# Side-chain replacements in a minibinder against a bacterial nucleotidyl transferase domain protein

The target was a bacterial polymerase nucleotidyl transferase domain-containing protein.

Target sequence: MASSDFLSDFPTRYEESIPLFTGEGCLPPGDFLPFRMEFERRFVESGDRVRRNSIYQGWNTHRHDLVRAGLPEAARQLLNGSYTTAKDSPGDIDIAVEVPLSGSRELASLTPDHPIVKLLLGPLMRPTYHCDAYPIYALPKADPSYSSVTVRAVEYWTKWFGRSRSGSPKGRLWATTGGLR

Starting minibinder sequence: MSEELREEIDRLIREIEEVATEETRGLAHSFISIIELFRNPGTQEMGEEAAAVGEKAIELLREMNR

Predicted complex (target, then binder):
């Protein structure tokens, strides 16, 4: 297992350029963390721009609300769904959000009413934010729950979001909660 | 924590998996992550919190299936 302090089960390297879509309409395999202008050109200012901008603004508001609730701006997000494909008019954006924890001390603060947890209720975020938003609880490697919580969650979301609908490997698109540079 | 509570938490996790649909499977997985986080200390108090999350998760998932 990786021993990095950077929530070691996330990729440590990212490509900043977004490649052309495959013939299936998905990103080719890789991990991409684009600059804001390139993201906007590829996913906001293309296709059904009214719909795509509406989703983008919802996601921007969701990220702002996560930071206000106490999530670090550097917390990473894995993006997926038809928004990250060539589909002209996607319905929403799917995101899996890194929630860094220092360990068991923070466990008690993760009650069902926790402001961050309430923003990560999957499809329930869709009406307000146009996002399906999910947590990846990122514990330190030394935490006894690291394997059962963090490693399994990272494996689940990176595998799930790294596959096309046909099951072929595809690219994974990343951002931070504070935004793109 | 008691063996009875441990078994109840296991049942709740199985029920979450059973209630989940393709649309809600990600949400179900995220609830299971919280349940695992809460039950890991092994104490009765945190096990009871894990079970409470499980019950709430099932209620929510069933409502979304309506």

All structures and effects on binding described here came from computation rather than measurement.

## The middle of helix 2

The first variant carried S30Y, in helix 2 of the binder, and was predicted to impair binding severely. S30 had rested against target P135, whereas the tyrosine variant could not be placed reliably on the target. A small residue lying so close to a proline ring probably left no room for an aromatic group. The starting design remained the template.

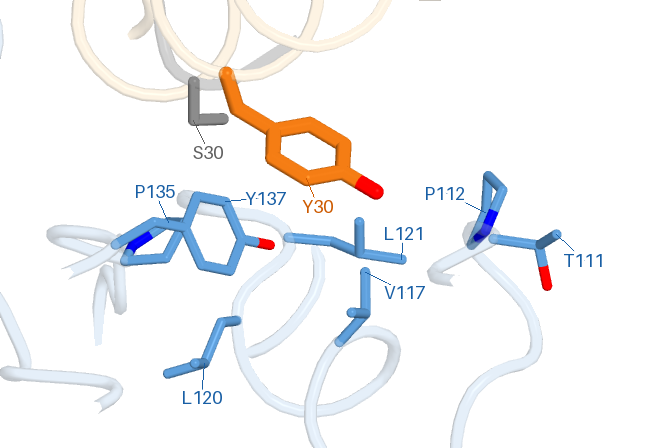
S30Y near target P135, Y137 and L121, with the old side chain in gray, the new one in orange and target residues in blue. The close-ups each come from a single predicted structure, whose polar contacts are dashed; the text follows the consensus of the predictions, so the two can differ.

The double replacement I34V/L37H was also predicted to impair binding greatly. Binder I34 had contacted target Y137, and L37 had lain among target L107, L139 and V149; afterwards, no dependable arrangement emerged. Shortening one aliphatic side chain and putting a polar ring into hydrophobic surroundings could each have been costly, and the variant did not separate them.

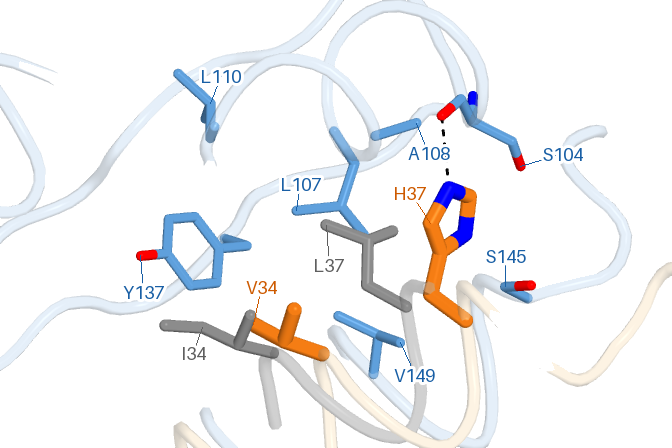
I34V/L37H with target L107, L110, Y137 and V149.

H29F was predicted to improve binding. The histidine had contacted target A153 and Y156, and phenylalanine kept these partners while also reaching R152 and W157. The larger, less polar ring apparently suited this aromatic stretch of target helix, enough to offset a lost contact between binder P41 and target L107. This variant became the template.

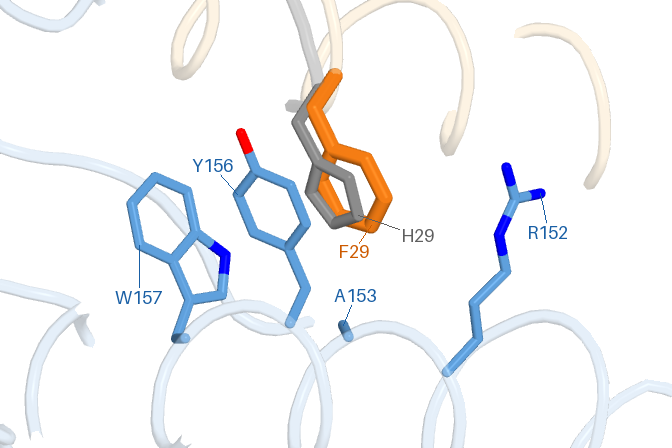
H29F beside target R152, A153, Y156 and W157.

On that background, F31Y was predicted to impair binding and was not retained. F31 had lain against target L121, but the tyrosine contacted target P112 instead. Since the residues differ only by a hydroxyl group, the likely explanation was that a polar ring tip fitted poorly beside the leucine.

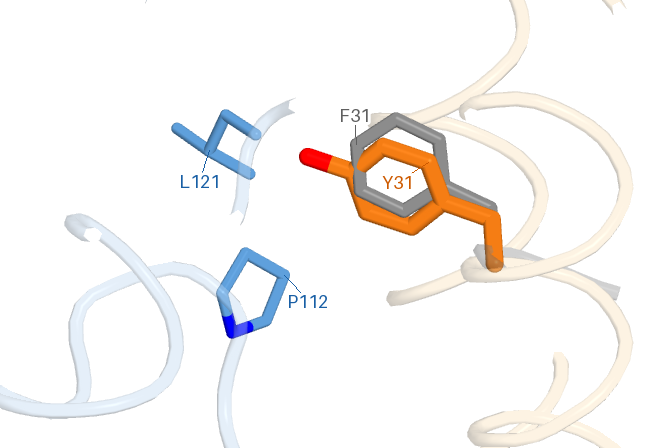
F31Y with target P112 and L121.

## Along helix 2 and onto helix 3

R25L/L27F/M64K, spanning both helices, was predicted to impair binding markedly. In the template, binder R25 met target W160, L27 met target L121, and M64 in helix 3 met target P123 and L124. The variant had no trustworthy placement, so its contacts could not be assessed. Loss of the arginine beside a tryptophan, added bulk at position 27 and a new charge near hydrophobic residues were all possible causes.

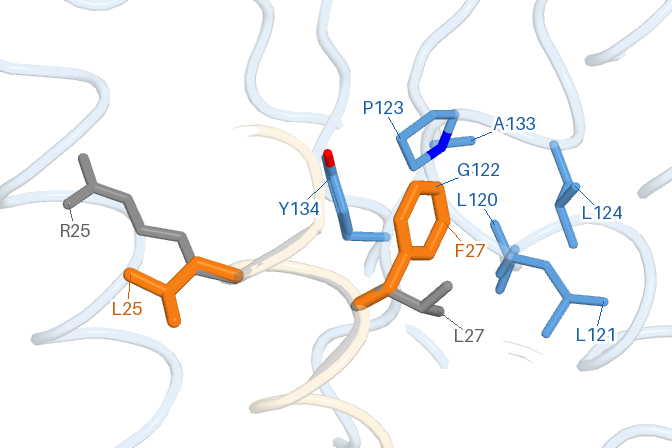
L27F and R25L, with the variant laid onto the template's pose and target L121, P123, L124 and Y134 drawn.

For R25L/N40S, the prediction was again a large impairment of binding. L25 gave up the contact with target W160 and only grazed Y156, while S40 lost the asparagine's hydrogen bond to target S145 and found no stable partner. The binder shifted, and its L37 lost contact with target Y137. Positions 25 and 40 may have steadied opposite ends of the helix, although their separate contributions remained unknown.

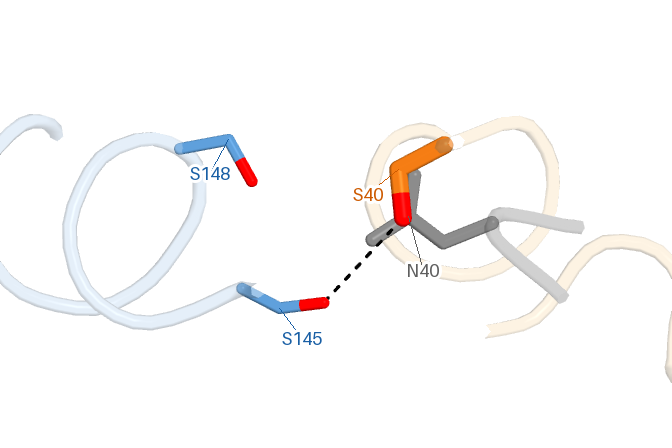
N40S near target S145 and S148.

Combining S30N with F38I was predicted to impair binding strongly. Binder S30 had adjoined target P135, and F38 had covered target L107, A108 and L110, but the variant's position on the target was uncertain. Asparagine may have crowded position 30, as proposed for tyrosine, or the branched isoleucine may have lacked the reach of the ring.

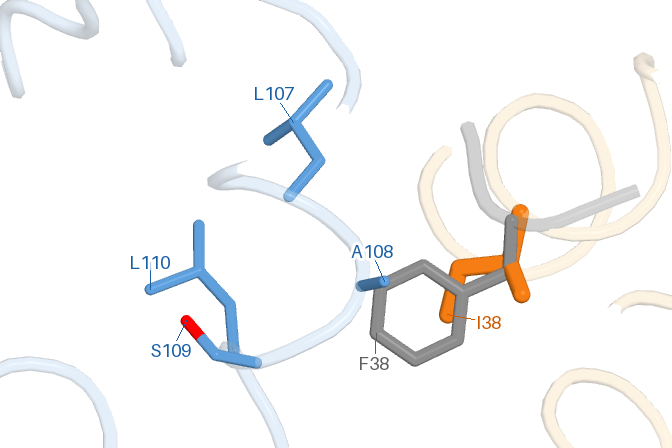
F38I beside target L107, A108, S109 and L110.

R25H/G26W was predicted to impair binding. H25 preserved the contact with target W160 and added a hydrogen bond to Y156. Binder G26 had only brushed target Y134, Y156 and W157, whereas tryptophan engaged these along with D94, W160 and F161. The richer contacts did not explain the outcome, though fitting an indole where there had been no side chain may have introduced strain.

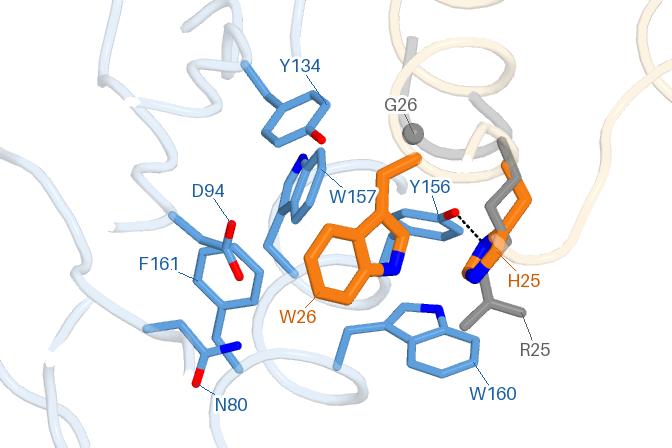
R25H/G26W among target D94, Y134, Y156, W157, W160 and F161.

In helix 3, the single replacement K56I was predicted to impair binding severely. The lysine had made only glancing contact with target D113, yet the isoleucine variant could not be positioned with any certainty. So marginal a contact hardly accounted for the effect; a loss of longer-range attraction to the aspartate was one possibility. The template still carried H29F alone.

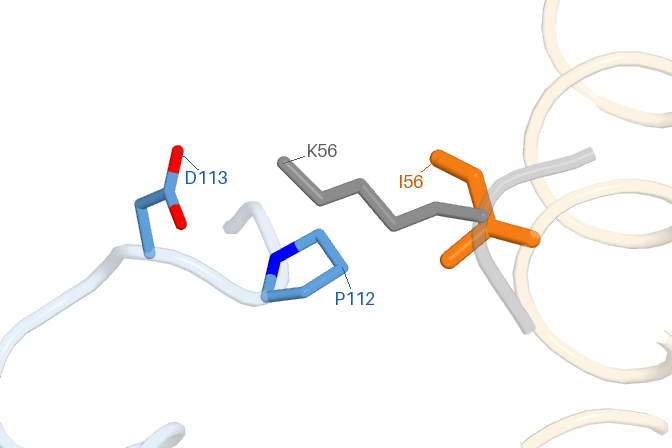
K56I near target P112 and D113.

## The N-terminal part of helix 2

E23R/F29I was predicted to impair binding greatly. Binder E23 had formed a salt bridge with target R126, and F29 had spanned target R152, A153, Y156 and W157. No credible complex was obtained for the variant. Arginine would have faced a like charge and isoleucine would have offered less surface than the ring, so either could have contributed.

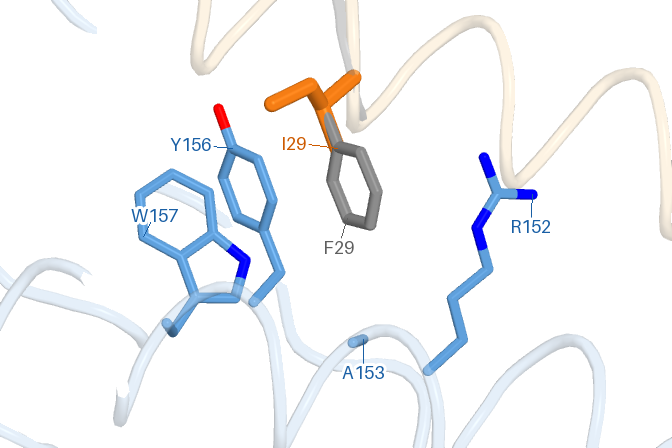
F29I, with the variant laid onto the template's pose beside target R152, A153, Y156 and W157.

F29M alone gave a large predicted impairment of binding. With the phenyl ring gone from the target helix bearing Y156 and W157, the binder had no well-defined placement. Methionine is hydrophobic but flexible, which suggested that this site favored a flat, rigid ring over hydrophobicity alone.

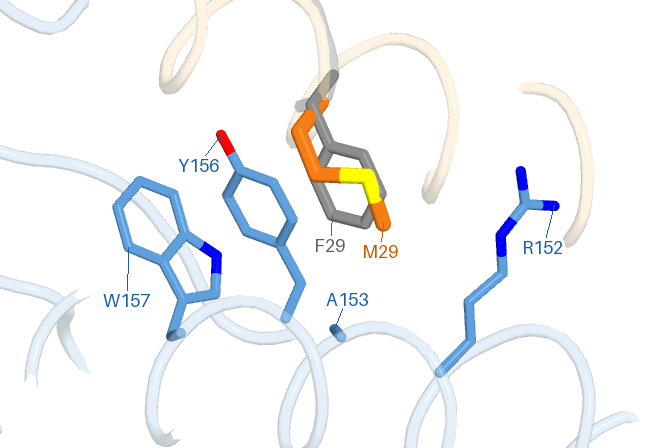
F29M with target R152, A153, Y156 and W157.

L27R was likewise predicted to impair binding sharply. The leucine had touched target L121, and the arginine variant yielded no reliable arrangement. A long, positively charged side chain was probably ill suited to a hydrophobic site that also lay near target R126.

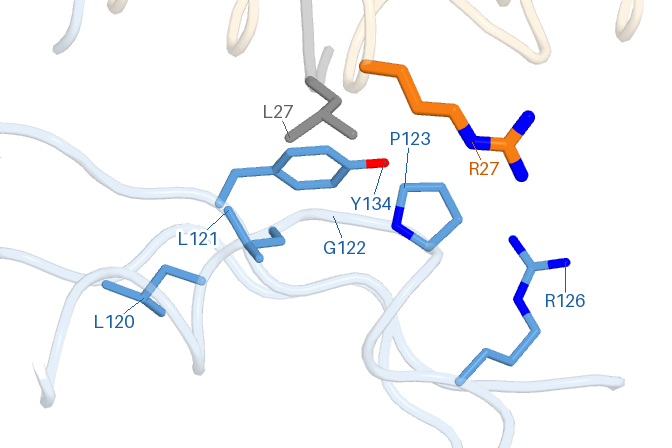
L27R near target L121, P123, R126 and Y134.

With E23Q/F29I, binding was predicted to be heavily impaired. Q23 exchanged the salt bridge to target R126 for a backbone hydrogen bond with Y134, and I29 retained only target Y156 among the ring's partners. Binder L27 gained a contact with target Y134, but R25 parted from target W160 and F31 from target L121. The disturbance thus spread beyond the replaced residues, even without a charge reversal at position 23. None of these variants displaced the template.

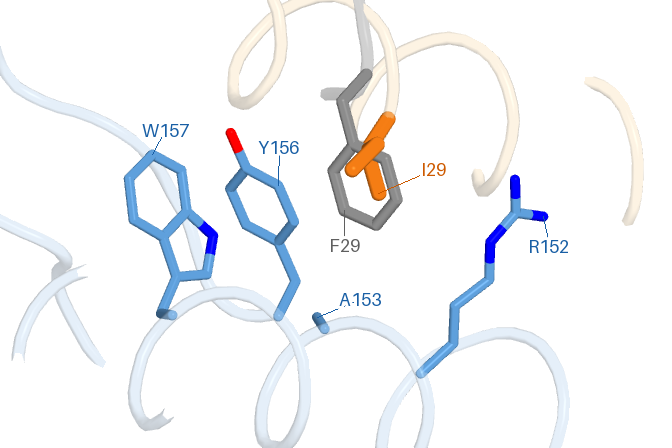
F29I beside target R152, A153, Y156 and W157.

## The surface around target L110 and its flanks

I34L/F38H was predicted to improve binding substantially. L34 kept the isoleucine's contact with target Y137 and extended to L110. Where F38 had lain over target L107, A108 and L110, histidine stayed against L110 and formed hydrogen bonds to the backbone of L107 and L110. Binder S33 also came into contact with target Y137. Exposed backbone at the end of a target helix plausibly suited a polar ring, and leucine's branching may have fitted the adjacent surface better, but the gain could be assigned only to the pair. Both replacements entered the template.

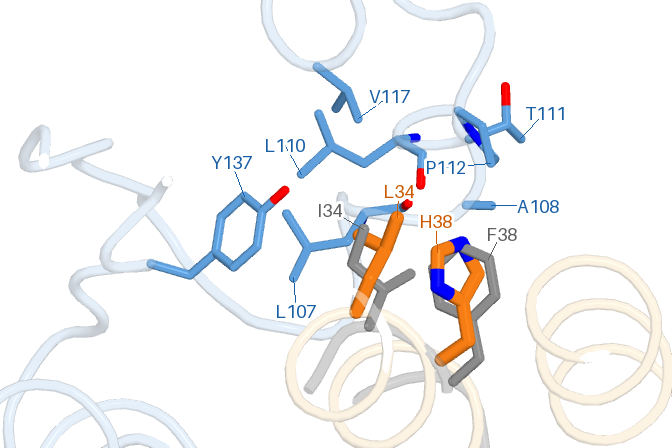
I34L/F38H with target L107, A108, L110 and Y137.

F29M, introduced into this new template, was predicted to impair binding and was set aside. Methionine reached only target Y156, giving up R152, A153 and W157. A close approach between the like charges of binder E23 and target D132 also disappeared, evidently without compensating. The penalty was milder than before, perhaps because L34 and H38 helped hold the binder in place.

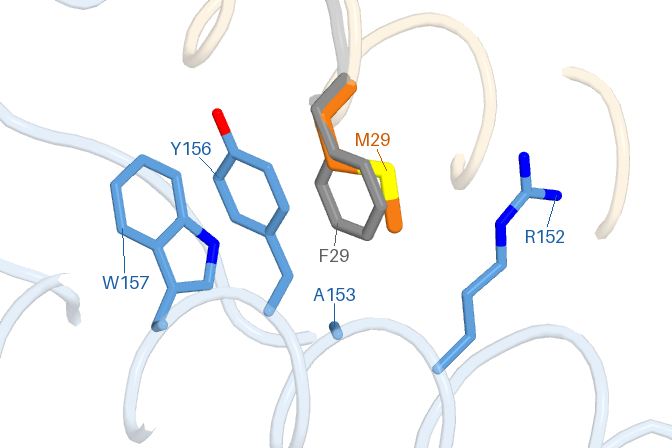
F29M against target R152, A153, Y156 and W157.

The triple replacement L27A/P41R/E49K was predicted to improve binding. A27 relinquished the leucine's contact with target L121 and only skimmed P123 and Y134. Neither binder P41 nor E49 had held a consistent target contact, whereas R41 formed a salt bridge with target D143 and K49, in helix 3, donated a hydrogen bond to the backbone of target A108. Binder L34 additionally reached target T111 and P112. The new polar interactions may have outweighed the reduced packing at position 27, although the alanine's own effect was not isolated. All three replacements were carried forward.

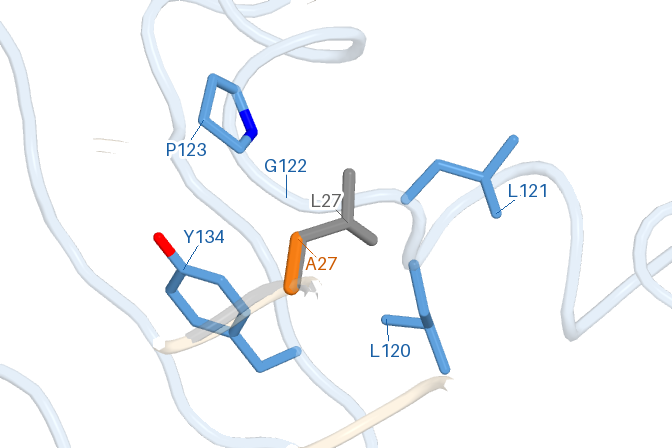
L27A near target L121, P123 and Y134.

L34I/H38F, which restored the starting residues at both positions, was predicted to impair binding severely. I34 kept target Y137 but lost L110, T111 and P112. F38 lay over target L107, A108 and L110 but could not supply the histidine's hydrogen bond to the L110 backbone. Binder L37 also lost target L101, and a new salt bridge between binder E36 and target R152 did not make up the difference. The reversal supported the value of L34 and H38 as a pair, and the template was kept.

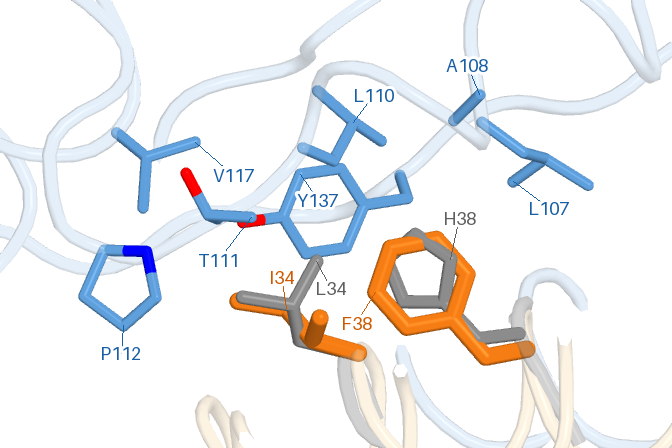
L34I/H38F with target L107, L110, T111, P112 and Y137.

## The interface as a whole

The best design carried L27A/H29F/I34L/F38H/P41R/E49K. It was predicted to bind far better than the starting design, and its interface was modelled with confidence.

Final sequence: MSEELREEIDRLIREIEEVATEETRGAAFSFISLIELHRNRGTQEMGEKAAAVGEKAIELLREMNR

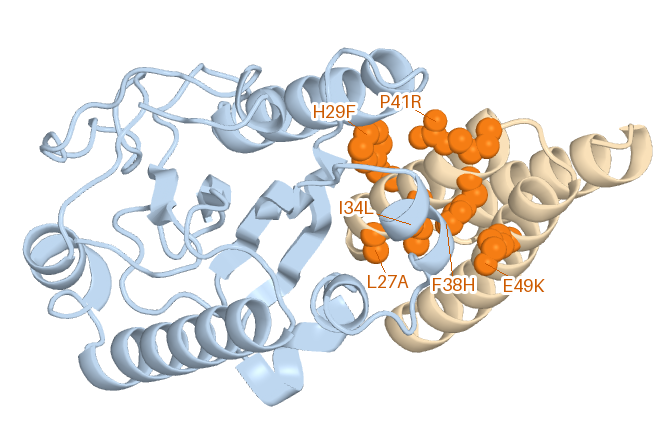
The final complex, with the target in pale blue, the binder in pale orange and the side chains that differ from the start as orange spheres.

The predictions favored an interface carried mainly by binder helix 2. Its hydrophobic center comprised phenylalanine at 29 against target Y156 and W157, phenylalanine at 31 against target L121, and leucine at 37 among target L107, L139 and V149. Leucine at 34 together with histidine at 38 gave the largest predicted gain, combining packing around target L110 with hydrogen bonding to its backbone. Serine was preferred at position 30, next to target P135, probably for its small size.

Around this center, the favored design placed polar side chains within reach of specific partners: binder E23 with target R126, R25 with target W160, N40 with target S145 and S148, R41 with target D143, and K49 with the backbone of target A108. These positions were changed only in combinations, so their individual importance was less certain. Helix 3 contributed V53 and K56 against target P112, and L60, E63 and M64 around target L124.

The predictions disfavored non-aromatic residues at binder position 29, tyrosine at 30 or 31, isoleucine at 56, and arginine at 27, where alanine was accommodated in combination. Additional contacts did not ensure better predicted binding, as R25H/G26W showed. Gains came instead where side chains appeared to match the shape and polarity of the target surface facing them.